Shaping a minibinder for a bacterial DUF6362 protein

This site on a bacterial DUF6362 domain-containing protein mixes aromatic and aliphatic side chains with charged ones, spread over helices and loops. Covering nonpolar surface releases water favorably, but burying a polar group without a partner is costly, and a binder must balance the two.

Target sequence: MAERHWTTDDVADHFEEAFRTLRKLPAVKARGHFSGWPQVLRSPREIAAMEPEPMRVWPSAAAITRLEQTFDWVLWIEEAERRLVWSRAARVPWKQIAGEMGCDRTTAWRRWQLALTKIAARLNA

Starting minibinder, 84 residues: QTTSPTTRIRMALLYILFVIVIYFPSKKGAPASRILRRVRRGDGSAAEEAAAALAELDELEAMADPEERRIVRRLKRAVREVAQ

Computed backbone of the complex, before any changes:
């Protein structure tokens, strides 16, 4: 069966889902060692999302598999591109991303689109 | 609510991979790729998967600058704690 065609929107949607799956993973029981998200993703919303752990709703096996796939994909792109893709998967506002990158929002958006294009091109090859 | 030890270690390793991918340059990515491949296979016991991850983190630590090394040490402690 031929592989389906991947658009940049499809790739972005998969990263969004993967980030939601990451949020469901239990915090590793290590006082202070994994107390928060990596610095690039520490928005107030991201920190608040870590609170729901008491419910212990585990991701499905399929969701974990799709998360694993995004780790394959992100290794195809450069470090700065990984941070950008994951920041948008976490819905960090473009104004904040652009400020952290030292560029305007249009430039940040273009870099994000290029990263997604690199991934989509490889998936379609 | 409890999950199997194998499931807990797998989820912890995915979280650890997320941290590695965010903080480490692509040229230091070989240990992350190897951890990911083991997680996808998922055939080992929790102890076996933890030991393999610690070995890859040792390699990453050897390549790390001082800031990265501090991160790697935190990850190694977390793997040991989850494996217990």
């Amino acid at each position: 069966m031929a592989e389906r065609h991947w658009t940049t929107d499809d790739v972005a949607d998969h990263f969004e889902e993967a980030f939601r799956t990451l949020r469901k993973l239990p915090a590793v029981k290590a006082r202070g060692h994994f107390s928060g998200w990596p610095q690039v993703l520490r928005s107030p919303r991201e920190i608040a999302a870590m609170e729901p752990e008491p419910m212990r709703v585990w991701p499905s096996a399929a969701a974990i598999t799709r998360l694993e796939q995004t780790f394959d994909w992100v290794l195809w792109i450069e470090e700065a591109e990984r941070r950008l893709v994951w920041s948008r998967a976490a819905r960090v506002p473009w104004k904040q991303i652009a400020g952290e990158m030292g560029c305007d929002r249009t430039t940040a958006w273009r870099r994000w689109q290029l990263a997604l294009t690199k991934i989509a091109a490889r998936l379609n090859a | 609510q409890t999950t199997s030890p194998t499931t807990r270690i797998r989820m912890a390793l995915l979280y650890i991979l997320f941290v590695i991918v965010i903080y480490f340059p692509s040229k230091k990515g070989a240990p992350a790729s190897r951890i990911l491949r083991r997680v996808r296979r998922g055939d080992g016991s929790a102890a076996e998967e933890a030991a393999a991850a610690l070995a890859e983190l040792d390699e990453l630590e050897a390549m790390a600058d001082p800031e990265e090394r501090r991160i790697v040490r935190r990850l190694k402690r977390a793997v040991r704690e989850v494996a217990q």

All structures and outcomes here come from computation, not from laboratory measurement. Each variant is made from the template, the best design so far, and compared with it.

1. T3I/L36W changes binder Thr3, a loop residue lying against target Trp58, and Leu36 in helix 2, which touches target Phe71 and Asp72. The pair is expected to hurt, so the starting design remains the template. No reliable binding arrangement emerges. Tryptophan may be too bulky here, but its effect cannot be separated from that of T3I.

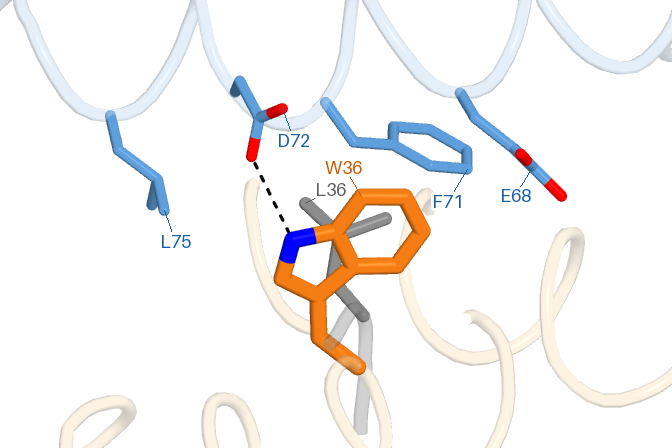
L36W, with the old side chain gray, the new one orange, and target Glu68, Phe71, Asp72 and Leu75 blue. Throughout, dashed lines are the polar contacts of just the one model drawn; only those that persist from model to model count as bonds in the text.

2. L75Y replaces a leucine in binder helix 4 that rests on target Phe34. The change is predicted to be damaging and is dropped. The binder's placement becomes uncertain, perhaps because a rigid ring with a polar tip fits poorly where leucine sat.

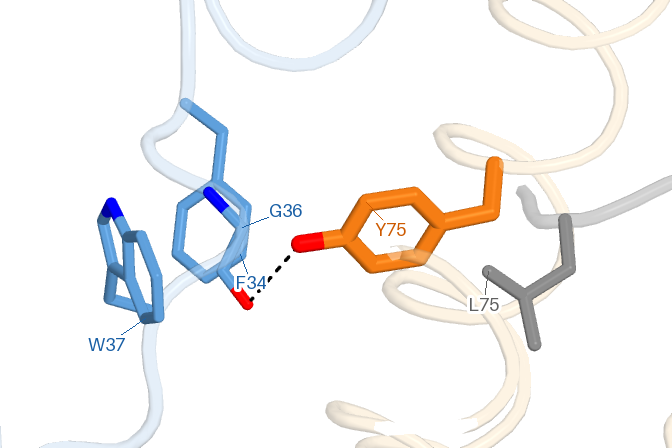
L75Y beside target Phe34, Gly36 and Trp37.

3. L36H/R40H alters binder helix 2, where Leu36 meets target Phe71 and Asp72, and Arg40 forms a salt bridge with that aspartate. Predicted to be damaging, the variant is set aside. Its contacts cannot be assigned with confidence. Histidine is more polar than leucine and usually uncharged, so either substitution could remove a useful interaction.

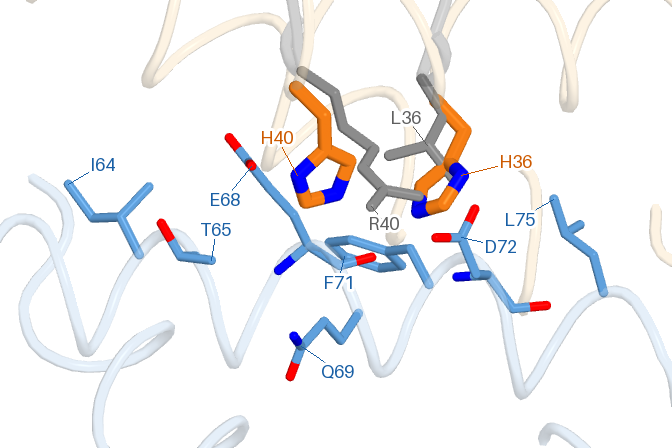
L36H/R40H overlaid on the template's pose, near target Glu68, Phe71 and Asp72.

4. F18Q changes binder Phe18 in helix 1, which nestles among target Leu22, Trp37, Leu41, Phe71 and Trp86. This is expected to hurt, and phenylalanine stays. The modelled complex is no longer dependable. A polar amide probably makes a poor substitute for a ring in this hydrophobic pocket.

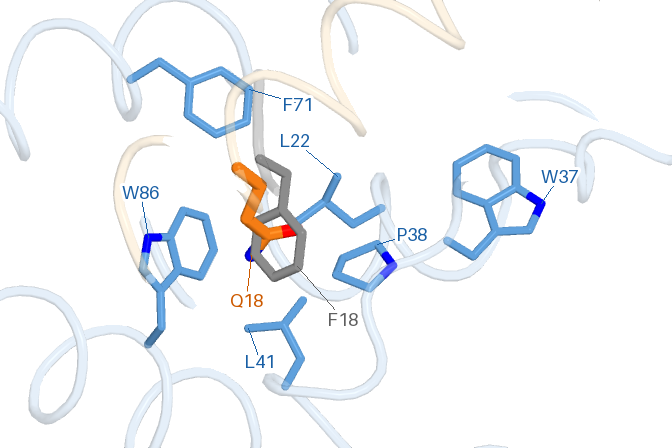
F18Q among target Leu22, Trp37, Leu41, Phe71 and Trp86.

5. I22G removes the side chain of binder Ile22 in helix 1, a residue that touches target Trp86 and makes a backbone hydrogen bond to target Arg83. The change is predicted to be tolerated, with no clear gain, so the template stands. Gly22 only grazes Arg83, suggesting that isoleucine's contacts add little.

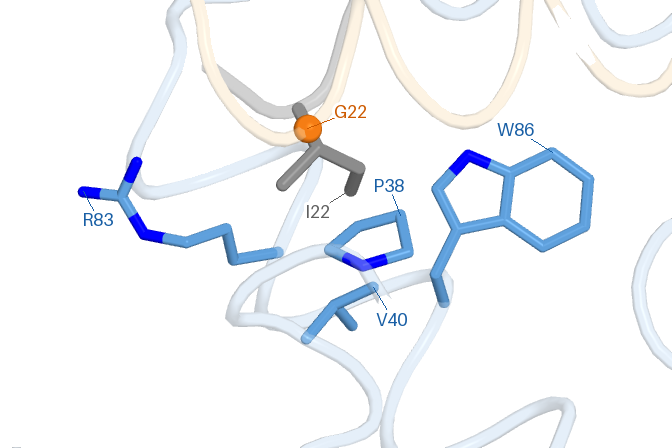
I22G near target Pro38, Val40, Arg83 and Trp86.

6. F18D/I22R puts charges in place of binder Phe18, in the pocket, and Ile22, beside target Arg83 and Trp86. The combination is expected to hurt badly and is discarded. No trustworthy pose results. Burying aspartate is probably costly, and Arg22 might repel target Arg83, though their shares are unknown.

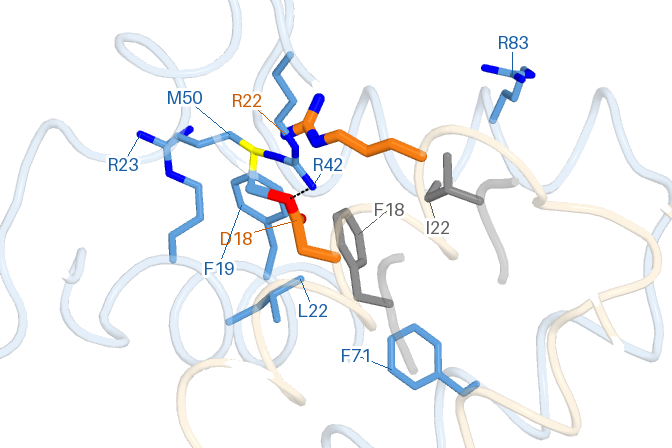
F18D/I22R with target Phe19, Leu22, Phe71 and Arg83.

7. V21L/A78V enlarges binder Val21 in helix 1, which touches target Val74, and Ala78 in helix 4, which has no consistent target contact. The pair is predicted to be advantageous, and this variant becomes the template. Leu21 reaches target Phe71 and makes a backbone hydrogen bond to target Arg82, while Val78 meets target Ala27. Either larger side chain, or both, may fill spare room at the interface.

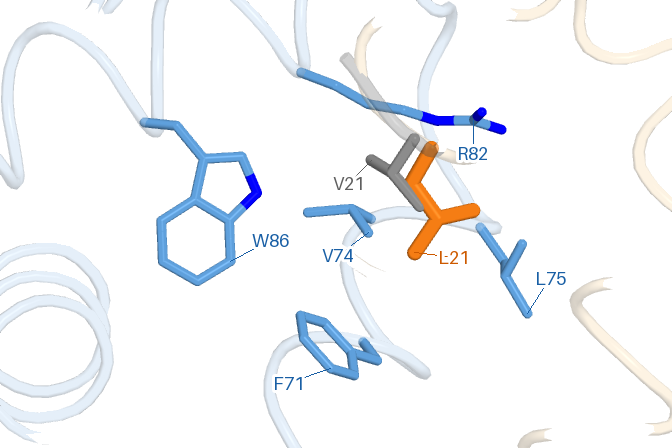
V21L beside target Phe71, Val74 and Arg82.

8. L17F exchanges a leucine in binder helix 1 that leans on target Phe71. It is expected to hurt and is not kept. Phe17 still touches Phe71, but binder Leu21 moves from that ring to target Val74. Binder Leu36 and Val39 also lose contact with target Asp72 and Glu68, respectively. The larger ring seems to crowd its neighbors.

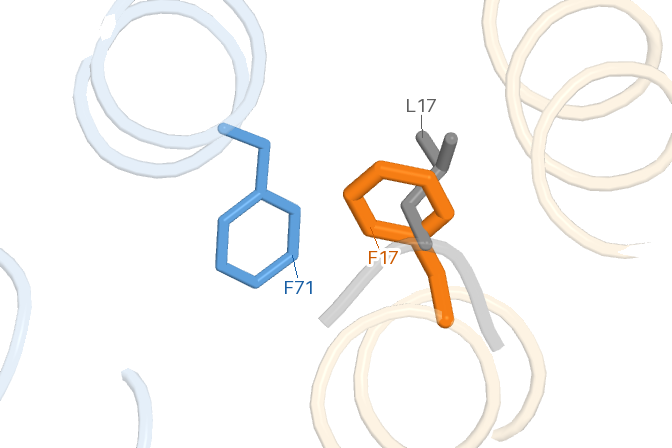
L17F next to target Phe71.

9. Y23L/F24L replaces two binder aromatics: Tyr23 in helix 1, against target Pro38, and loop residue Phe24, which just brushes target Glu79. Together they are predicted to be damaging, leaving the template unchanged. The leucines keep those contacts, and binder Ile22 and Arg74 gain contacts with target Arg82 and His33, respectively. These contacts do not explain the decline.

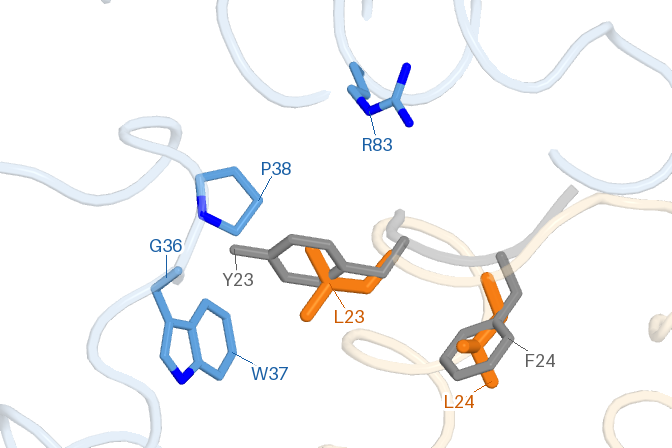
Y23L/F24L near target Gly36, Trp37, Pro38 and Arg83.

10. T3E changes binder Thr3, which in this template both touches and hydrogen-bonds to target Trp58. Glutamate is expected to make little difference, and threonine is retained. Glu3 lies against the ring without the hydrogen bond, so that bond appears dispensable.

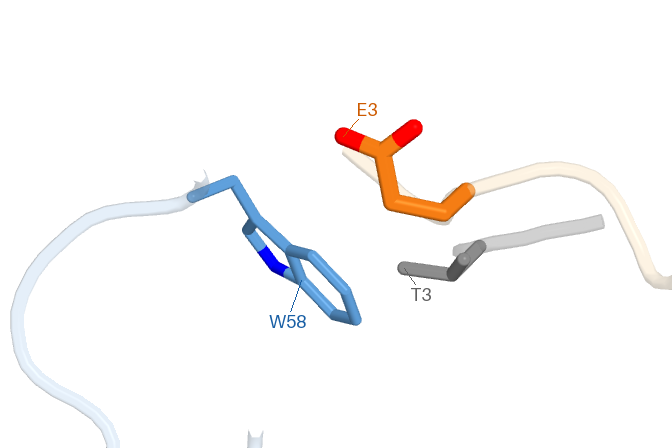
T3E beside target Trp58.

11. R10F/L21M alters binder helix 1, where Arg10 pairs with target Glu68, and Leu21 contacts target Phe71 and Arg82. The variant is predicted to be severely damaging and is dropped. It cannot be placed reliably on the target. The lost charge, the added ring or methionine's flexibility could each contribute.

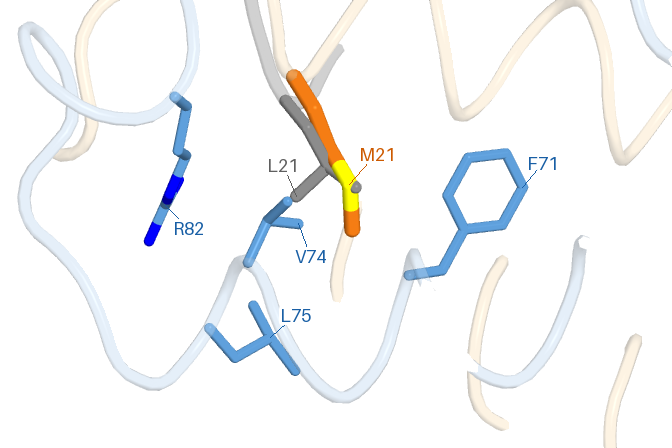
L21M among target Phe71, Val74, Leu75 and Arg82.

12. F18D/R40H replaces binder Phe18, here surrounded by target Leu22, Trp37, Phe71 and Trp86, and Arg40, the partner of target Asp72. These changes are expected to hurt greatly, so neither is kept. The binding geometry is uncertain. Both variants containing Asp18 fare very poorly, consistent with a pocket that disfavors charge, although neither tests it alone.

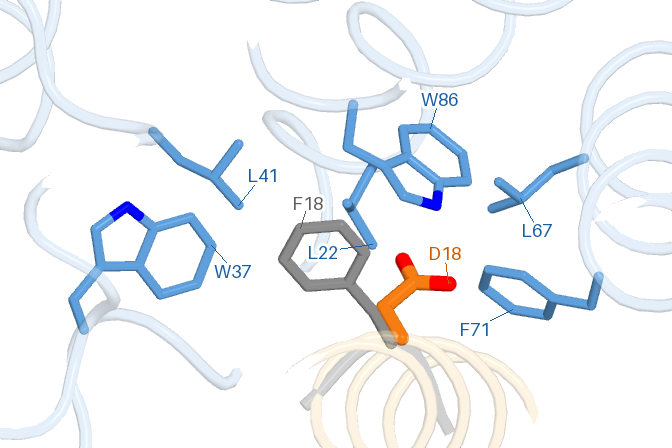
F18D overlaid on the template's pose, among target Leu22, Trp37, Phe71 and Trp86.

13. L14D/Y15L changes neighbors in binder helix 1. Leu14 touches target Leu67, Glu68 and Phe71, while Tyr15 touches target Ala27 and Trp37. The template stays, as this pair is predicted to be highly damaging. No convincing complex emerges. Aspartate would plausibly suffer between nonpolar side chains and a like charge, but Y15L may contribute too.

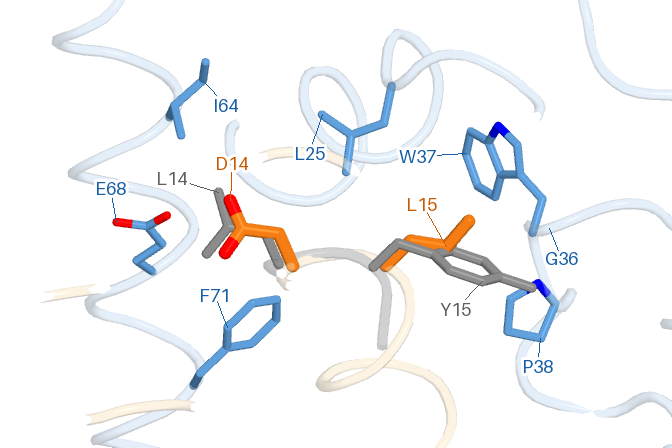
L14D/Y15L near target Leu25, Trp37, Glu68 and Phe71.

14. F18H/P25S substitutes the binder's pocket residue Phe18 and its loop residue Pro25, which scarcely reaches target Glu79. Expected to hurt, the pair is left behind. His18 contacts target Leu22, Val40, Phe71 and Trp86, and Ser25 remains peripheral. The binder shifts, losing its Thr3 hydrogen bond to target Trp58 and its Tyr23 contact with target Pro38. A smaller, polar ring may seat differently, or the loop may loosen without proline.

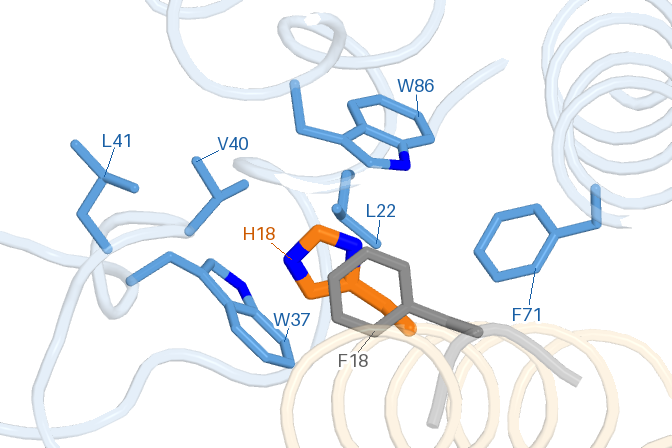
F18H among target Leu22, Trp37, Val40, Phe71 and Trp86.

15. L17I/I22Y changes binder Leu17, against target Phe71, and Ile22, against target Pro38, Arg83 and Trp86. This variant is expected to help greatly and becomes the template. Both new residues keep those partners, including the backbone hydrogen bond to Arg83. Binder Val19, Leu21 and Tyr23 gain contacts with target Trp37, Trp86 and Gly36, respectively, while binder Thr3 loses its hydrogen bond and Met11 and Val39 lose some packing. This end of helix 1 may settle more snugly, but neither change can be credited alone.

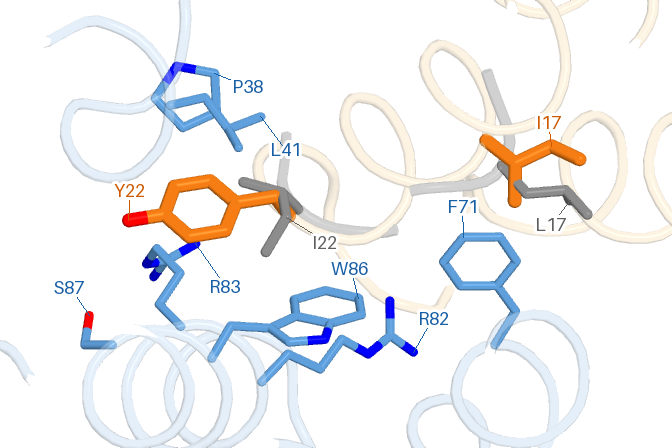
L17I/I22Y with target Pro38, Phe71, Arg83 and Trp86.

16. Y15Q replaces binder Tyr15, which now rests on target Trp37 and Leu41. Glutamine is predicted to be advantageous and is carried forward. It touches target Leu25 and Trp37 and hydrogen-bonds to the backbone of target Pro26. Binder Val78 gains contact with target Val28, while binder Arg10 loses its salt bridge to target Glu68. The amide probably suits this position because the target loop offers a backbone partner.

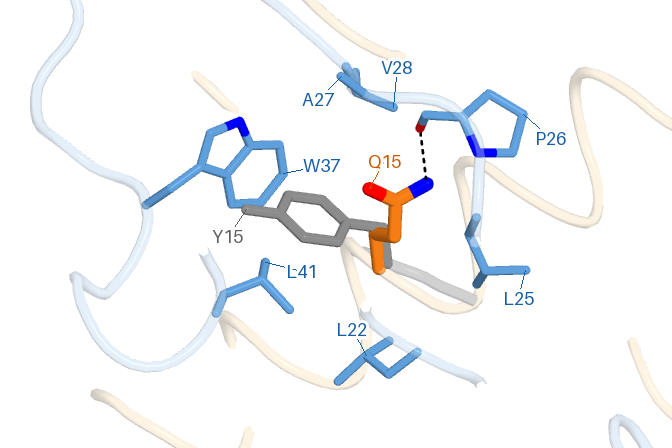
Y15Q beside target Leu25, Pro26, Val28 and Trp37.

The best design overall carries Y15Q/L17I/V21L/I22Y/A78V. It is predicted to be far better than the start, with a confidently modelled interface.

Final sequence: QTTSPTTRIRMALLQIIFVILYYFPSKKGAPASRILRRVRRGDGSAAEEAAAALAELDELEAMADPEERRIVRRLKRVVREVAQ

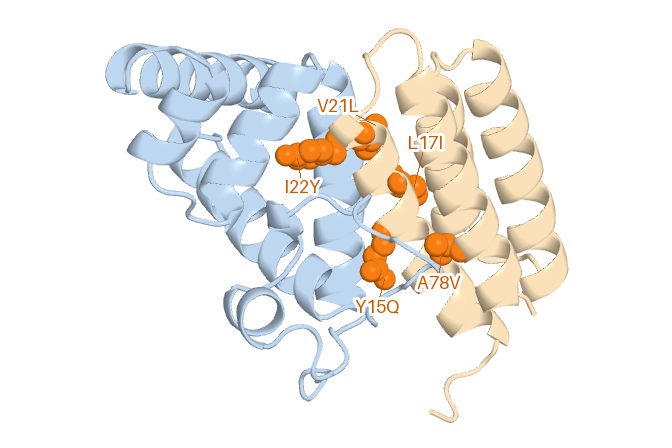
The final complex, with the target pale blue, the binder pale orange, and side chains that differ from the start as orange spheres.

The predictions favor a hydrophobic face on binder helix 1, with Leu14, Ile17, Phe18 and Leu21 gathered around target Phe71. Phe18 fills the pocket, and every variant with a polar or charged replacement fares worse. Tyr22 against target Pro38, Arg83 and Trp86, and Val78 against target Val28, belong to favorable pairs of changes, though their individual contributions are unresolved.

Around this core, the predictions favor polar groups with partners: binder Gln15 at the backbone of target Pro26, and probably binder Arg40 at target Glu68 and Asp72. They also favor keeping binder Leu75 and, less certainly, Leu36 and the aromatic pair at 23 and 24. They argue against phenylalanine at 17, tyrosine at 75 and, on the evidence of paired changes, acidic side chains at 14 or 18.